The target is a PTS EIIA type-4 domain-containing protein from Olsenella.

Target sequence: MQLILASHGPLAEAFLQSAELITGMRPSSCHVLTMAMETSQEEVVRELDELFSHFALDEDVLALTDVFGGSITNILVEYSVEHPMRIVAGASFPMVLEALLSMPSKCTDGFVDGLMKVGRDGVVDVRRRITELGGEGEI

Starting nanobody, numbered sequentially along the chain: QVQLVESGGGLVQPGGSLRLSCAASRSISSAVYLGWYRQAPGKERESVASHTFSGNLNYADSVKGRFTISRDNAKNTVYLQMNSLKPEDTAVYYCTTLDKSDFRLSWGQGTQVTVSS

Predicted structure:
Amino acid sequence: MQLILASHGPLAEAFLQSAELITGMRPSSCHVLTMAMETSQEEVVRELDELFSHFALDEDVLALTDVFGGSITNILVEYSVEHPMRIVAGASFPMVLEALLSMPSKCTDGFVDGLMKVGRDGVVDVRRRITELGGEGEI
Amino acid sequence: QVQLVESGGGLVQPGGSLRLSCAASRSISSAVYLGWYRQAPGKERESVASHTFSGNLNYADSVKGRFTISRDNAKNTVYLQMNSLKPEDTAVYYCTTLDKSDFRLSWGQGTQVTVSS
Repeated sequence: MQLILASHGPLAEAFLQSAELITGMRPSSCHVLTMAMETSQEEVVRELDELFSHFALDEDVLALTDVFGGSITNILVEYSVEHPMRIVAGASFPMVLEALLSMPSKCTDGFVDGLMKVGRDGVVDVRRRITELGGEGEI
Repeated sequence: QVQLVESGGGLVQPGGSLRLSCAASRSISSAVYLGWYRQAPGKERESVASHTFSGNLNYADSVKGRFTISRDNAKNTVYLQMNSLKPEDTAVYYCTTLDKSDFRLSWGQGTQVTVSS
């Protein structure tokens, strides 16, 4: 499986650098796609063409993106019509860690569902969580 | 920091079995990730088997059905049972854990597995 981290601005690269700090690894199968203020759609498509030219024909591709409905996500959706890939928007750092530490050969529905669960479960009101654990919790 | 020591590697013929052990210097019951990686000469480290943040067990496709990760929290030990070994499984095998308390991936020094006639 190939993994693409895609974002408006430096978020995807920051995710990968932060994951490298924790894991000590930067896999060659993980790629960053950044859309800066001056980046055109044509430039993003050229970068995608270059990345996909190195992938095996039947290799699964997963993209984790910043926001649903954002420009980078929409470009990836359009690109996926001719270049099959799975796209999960609203990526969080726990989701990026899960993907990097797992790196399955196939991007199954079960794997994607697991990532989405990690994303949902990773959003915690810490004050409330401490209250639930301790019964009288303070922050 | 957690110290990890792998053992149980060695030379084995194709079709054979090995059980790798990874002894941790402190409790693994709080670990949010437990995993085995391998590195063959001239290749990147690759994930072999893991118990991840999602609570799922993951296996590389090349080992699925042949390898099993398990743990014994009482002994602070992670295991990798390797069955039906192939020459392609020849690598240094590393144990890893991620503990919630310091949030750093700990690595062992590795144990060599060689599958050859």

All structures and outcomes described here are computed predictions, not laboratory measurements.

## Round 1: F53R

In the binder's CDR2, Phe53 rests against target Leu97, and its backbone hydrogen bonds to target Glu98. The mutation F53R is predicted to be harmful. The variant has no reliable pose, perhaps because a charged side chain is a poor partner for leucine.

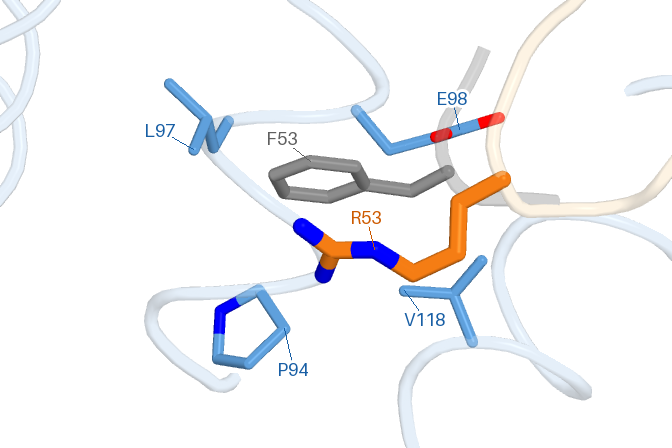
F53R near target Pro94, Leu97, Glu98 and Val118, with the old side chain gray, the new one orange and target residues blue. The close-ups each come from a single predicted structure, whose polar contacts are dashed; the text goes by what most predictions agree on, which may be fewer bonds.

## Round 2: L98V

L98V shortens a CDR3 leucine that contacts target Ile22. The variant is inferior by the score and cannot be placed confidently. Valine is also hydrophobic, so the likely problem is reach or shape.

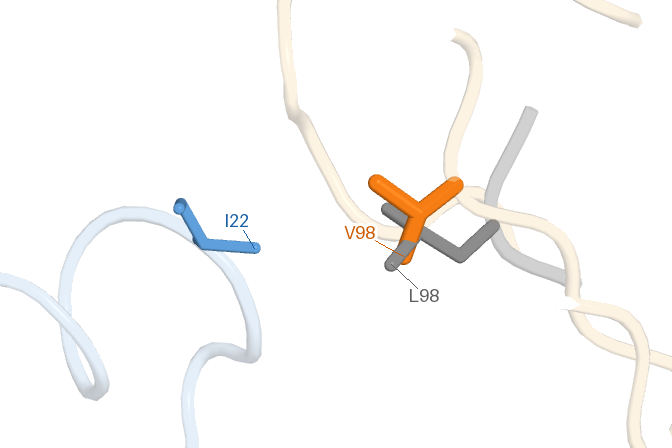
L98V beside target Ile22.

## Round 3: N58E

Asn58 of CDR2 hydrogen bonds to target Ser102. N58E is predicted to be harmless but offers no advantage, so the parent stays. Glu58 only grazes target Ser102 and Phe111, while binder Phe53 gains a contact with target Leu101 that may offset the lost bond.

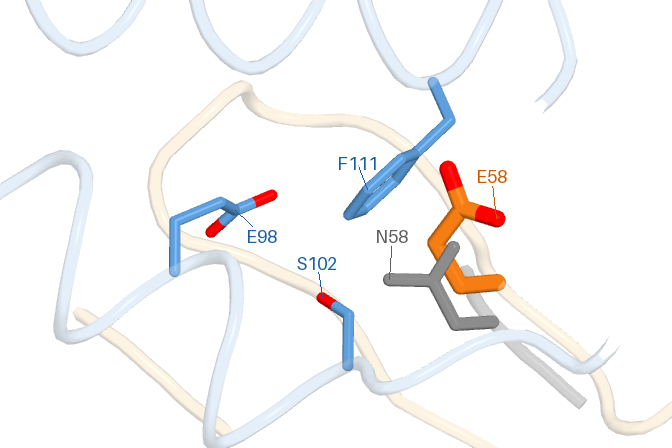
N58E with target Glu98, Ser102 and Phe111.

## Round 4: L105D

Leu105 in CDR3 lies against target Thr23 and shares a backbone-to-backbone hydrogen bond with target Ile22. By the score, L105D is inferior to the parent. No dependable pose emerges, plausibly because burying a carboxylate here strips it of water without compensation.

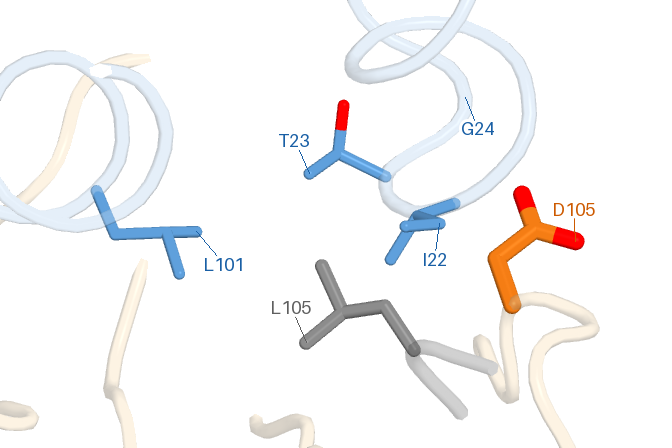
L105D laid onto the parent's pose, with target Ile22, Thr23, Gly24 and Leu101.

## Round 5: Y33R

Y33R replaces a CDR1 tyrosine that leans on target Leu101. The variant is superior by the score and becomes the parent. Arg33 keeps that contact and adds a salt bridge to target Glu98 and a hydrogen bond to target Ser102. Binder Phe53 and Ser54 also gain packing. Arginine probably fits because its nonpolar stem covers the leucine while its charged tip reaches polar partners.

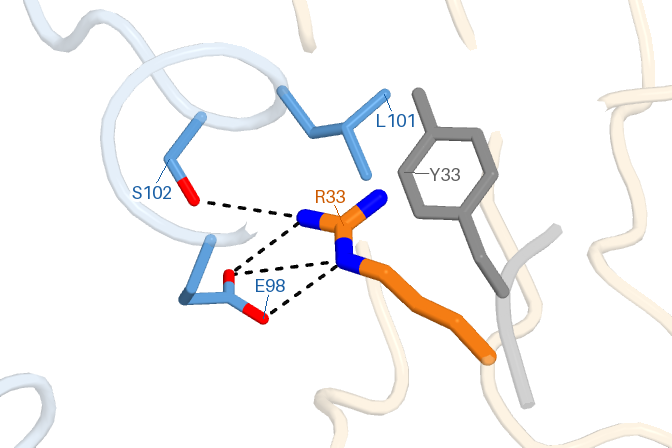
Y33R with target Glu98, Leu101 and Ser102.

## Round 6: N56L

Asn56 in CDR2 just brushes target Lys117. N56L is level with the parent by the score and is not kept. Leucine packs more fully against the lysine, but contact with this flexible side chain seems to add little.

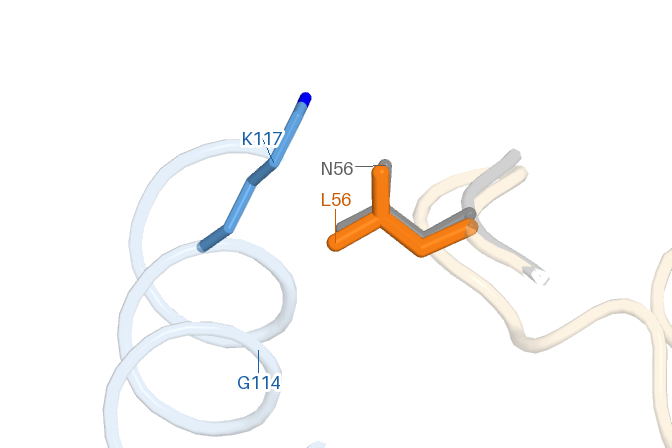
N56L near target Gly114 and Lys117.

## Round 7: S54A

S54A removes the hydroxyl from a CDR2 serine nestled against target Lys117 and Val118. The mutation is predicted to be harmless, and the parent is unchanged. Alanine keeps both contacts and makes a backbone hydrogen bond to Lys117, suggesting that the hydroxyl is dispensable in this parent.

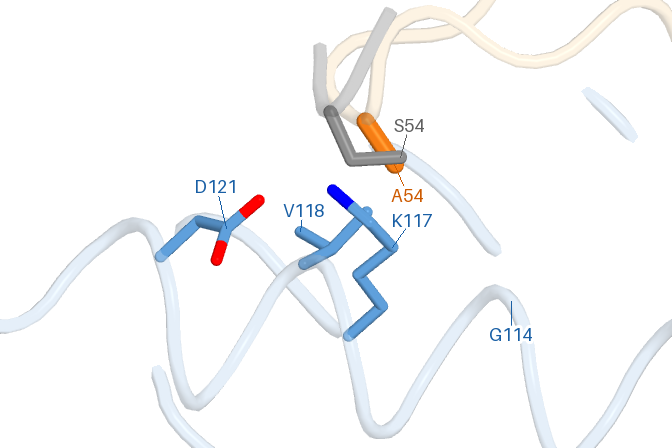
S54A with target Gly114, Lys117, Val118 and Asp121.

## Round 8: N58Y

In the current parent, Asn58 makes only glancing contact with target Ser102 and Phe111. N58Y is predicted to be helpful and is carried forward. Tyr58 packs against target Ser102, Pro104 and Phe111. Elsewhere, binder Asn56 settles against target Lys117, and framework Glu44 loses a hydrogen bond to target Ser28. The aromatic ring likely covers a largely nonpolar patch that asparagine and glutamate scarcely use.

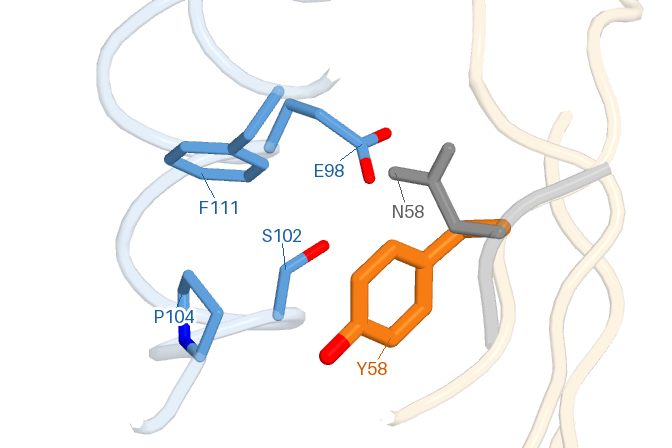
N58Y with target Glu98, Ser102, Pro104 and Phe111.

## Round 9: F53S

Binder Phe53 now contacts target Leu97, Glu98, Leu101 and Val118, and retains its backbone bond to Glu98. F53S gives a design that is inferior by the score. Serine finds no lasting contact, and binder Thr52 and Ser54 lose packing, although some framework contacts appear. Together with the arginine result, this suggests a need for hydrophobic bulk at position 53.

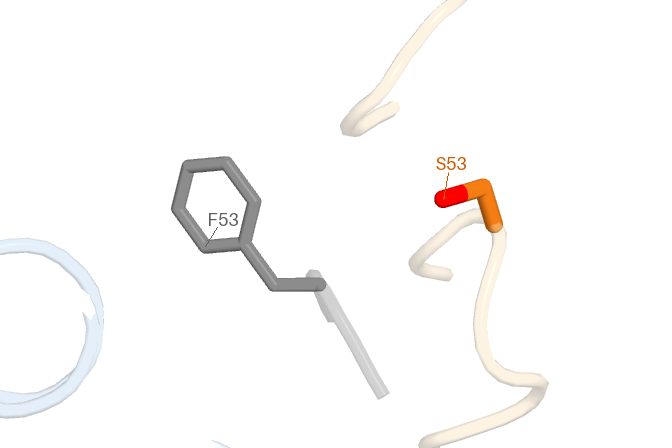
F53S, with the parent laid onto the variant's pose and no target residue close enough to draw.

## Round 10: L105H

Binder Leu105 sits against target Thr23 and Leu101, with its backbone still bonded to target Ile22. L105H is predicted to be very harmful, and the pose becomes uncertain. Since histidine and aspartate both fare poorly, the site probably prefers an aliphatic side chain to a polar one.

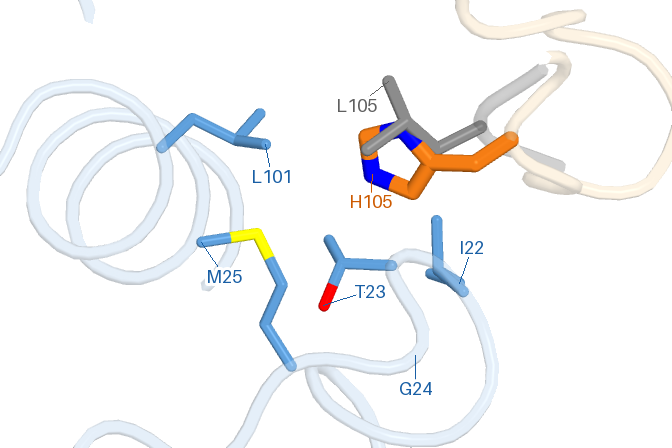
L105H laid onto the parent's pose, with target Ile22, Thr23, Gly24, Met25 and Leu101.

## Round 11: S54K

S54K puts a long, positive side chain where binder Ser54 meets target Lys117 and Val118. The result is far inferior by the score, with no trustworthy pose. Alanine is tolerated here, so crowding or repulsion from Lys117 is a likelier cause than loss of the hydroxyl.

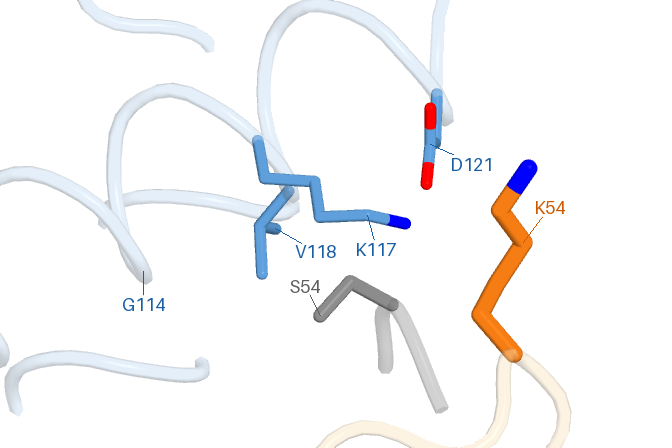
S54K laid onto the parent's pose, with target Gly114, Lys117, Val118 and Asp121.

## Round 12: V32Y

Val32 in CDR1 has no consistent contact with the target. V32Y is superior by the score and joins the parent. Tyr32 lightly touches target Pro94 and Leu97. Meanwhile, binder Phe53 gives up target Leu97 and Glu98, including the backbone bond, for Pro94, Asp121 and Gly122. The benefit may owe more to this rearrangement than to the tyrosine's own light contacts.

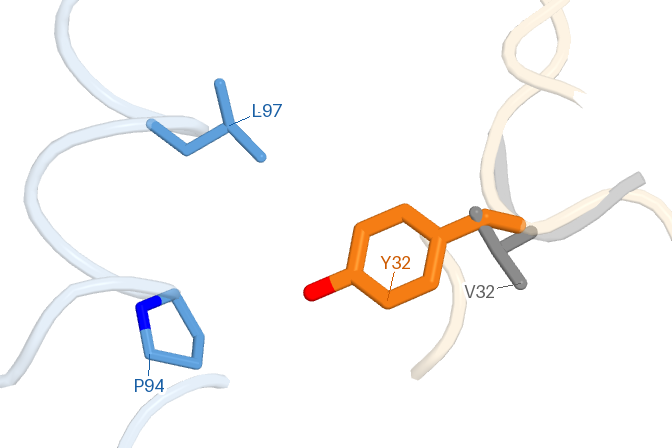
V32Y near target Pro94 and Leu97.

## Round 13: T52N

Thr52 of CDR2 packs against target Glu98. Predicted to be helpful, T52N is adopted. Asn52 hydrogen bonds to that glutamate, and framework Tyr37 gains contact with target Met25. The amide probably presents a better-placed donor to the carboxylate than threonine does in this parent.

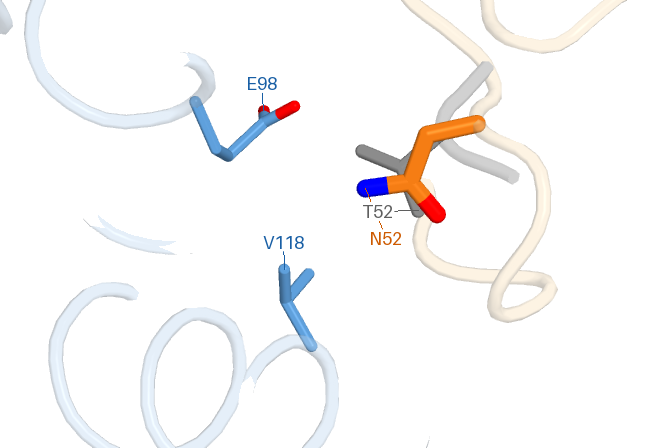
T52N with target Glu98 and Val118.

## Round 14: A31V

A31V enlarges a CDR1 alanine that makes no persistent target contact. The prediction is that it is strongly harmful. Valine does not engage the target either, yet binder Tyr37, Phe53 and Tyr58 lose contact with target Met25, Gly122 and Ser102, respectively. Direct contacts do not explain the result; the branched side chain may distort the loop.

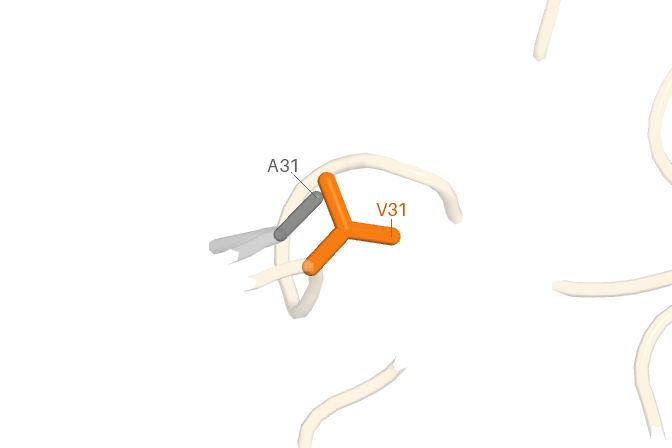
A31V, with no target residue close enough to draw.

## Round 15: S101A

Ser101 in CDR3 has no stable partner on the target. S101A is neutral by the score and is not retained. Alanine also lacks a partner, which presumably explains the indifference.

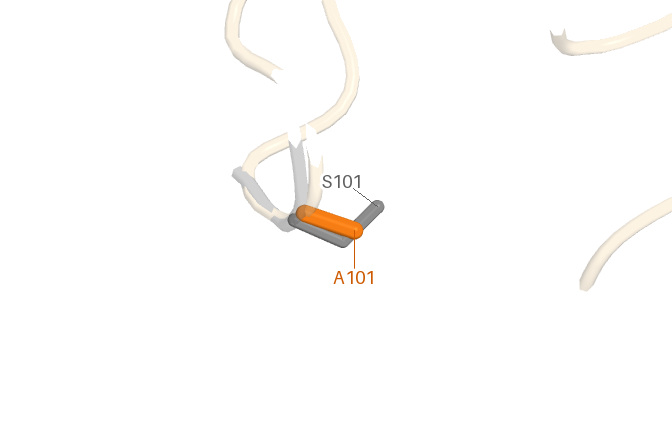
A close-up of S101A, with no target residue within drawing range.

## Round 16: Y58D

Binder Tyr58 covers target Ser102, Pro104 and Phe111. By the score, Y58D is far inferior. The ring's packing disappears, and Asp58 sits near the like charge of target Glu98. Binder Asn52 loses its bond to that glutamate, and binder Phe53 shifts back toward target Leu97. Repulsion may contribute, but glutamate is harmless relative to asparagine in round 3, so losing the ring is probably much of the cost.

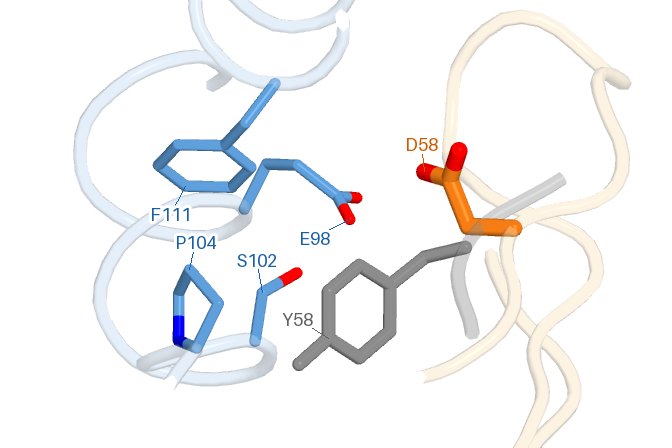
Y58D with target Glu98, Ser102, Pro104 and Phe111.

## Round 17: D102E

D102E lengthens a CDR3 aspartate that has no sustained target contact. It is predicted to be harmless, without gain, and the parent stands. Glutamate keeps the charge and likewise stays unengaged, so the interface probably changes little.

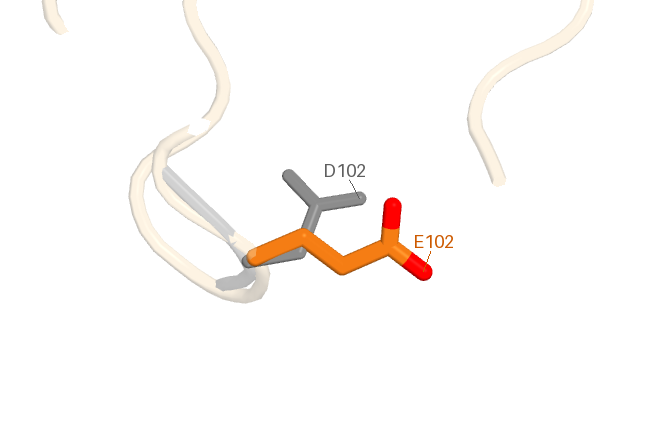
D102E, with no target residue near enough to show.

## The final design

The best design carries V32Y, Y33R, T52N and N58Y. It is far superior to the starting nanobody by the score, and its interface is predicted with confidence.

Final sequence: QVQLVESGGGLVQPGGSLRLSCAASRSISSAYRLGWYRQAPGKERESVASHNFSGNLYYADSVKGRFTISRDNAKNTVYLQMNSLKPEDTAVYYCTTLDKSDFRLSWGQGTQVTVSS

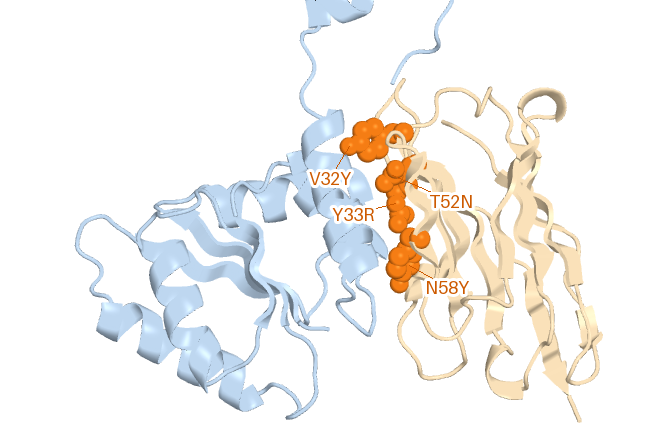
The final complex, with the target pale blue, the binder pale orange and the side chains that differ from the start as orange spheres.

## What this target wants from a binder

The predictions favor polar partners for target Glu98, surrounded by nonpolar packing. Binder Arg33 supplies a positive charge to that glutamate, and binder Asn52 supplies a hydrogen bond. Aromatic rings suit three nearby binder positions: Tyr58 on target Ser102, Pro104 and Phe111; Phe53 on target Val118, Asp121 and Gly122; and Tyr32 on target Leu97.

A second patch, around target Ile22, Thr23 and Met25, is covered by the hydrophobic CDR3 residues Leu98, Phe103 and Leu105, together with framework Tyr37 and Trp107. Of these, only the leucines are tested by mutation, and both are preferred to their replacements.

The predictions also favor keeping binder positions 31 and 54 small, with alanine at 31 and serine or alanine at 54. They argue against polar or charged replacements at 53 and 105, shortening Leu98, and exchanging the ring at 58 for an acid. Conservative mutations at binder positions 101 and 102 make little difference, but Ala31 shows that a residue without target contacts is not always free to change.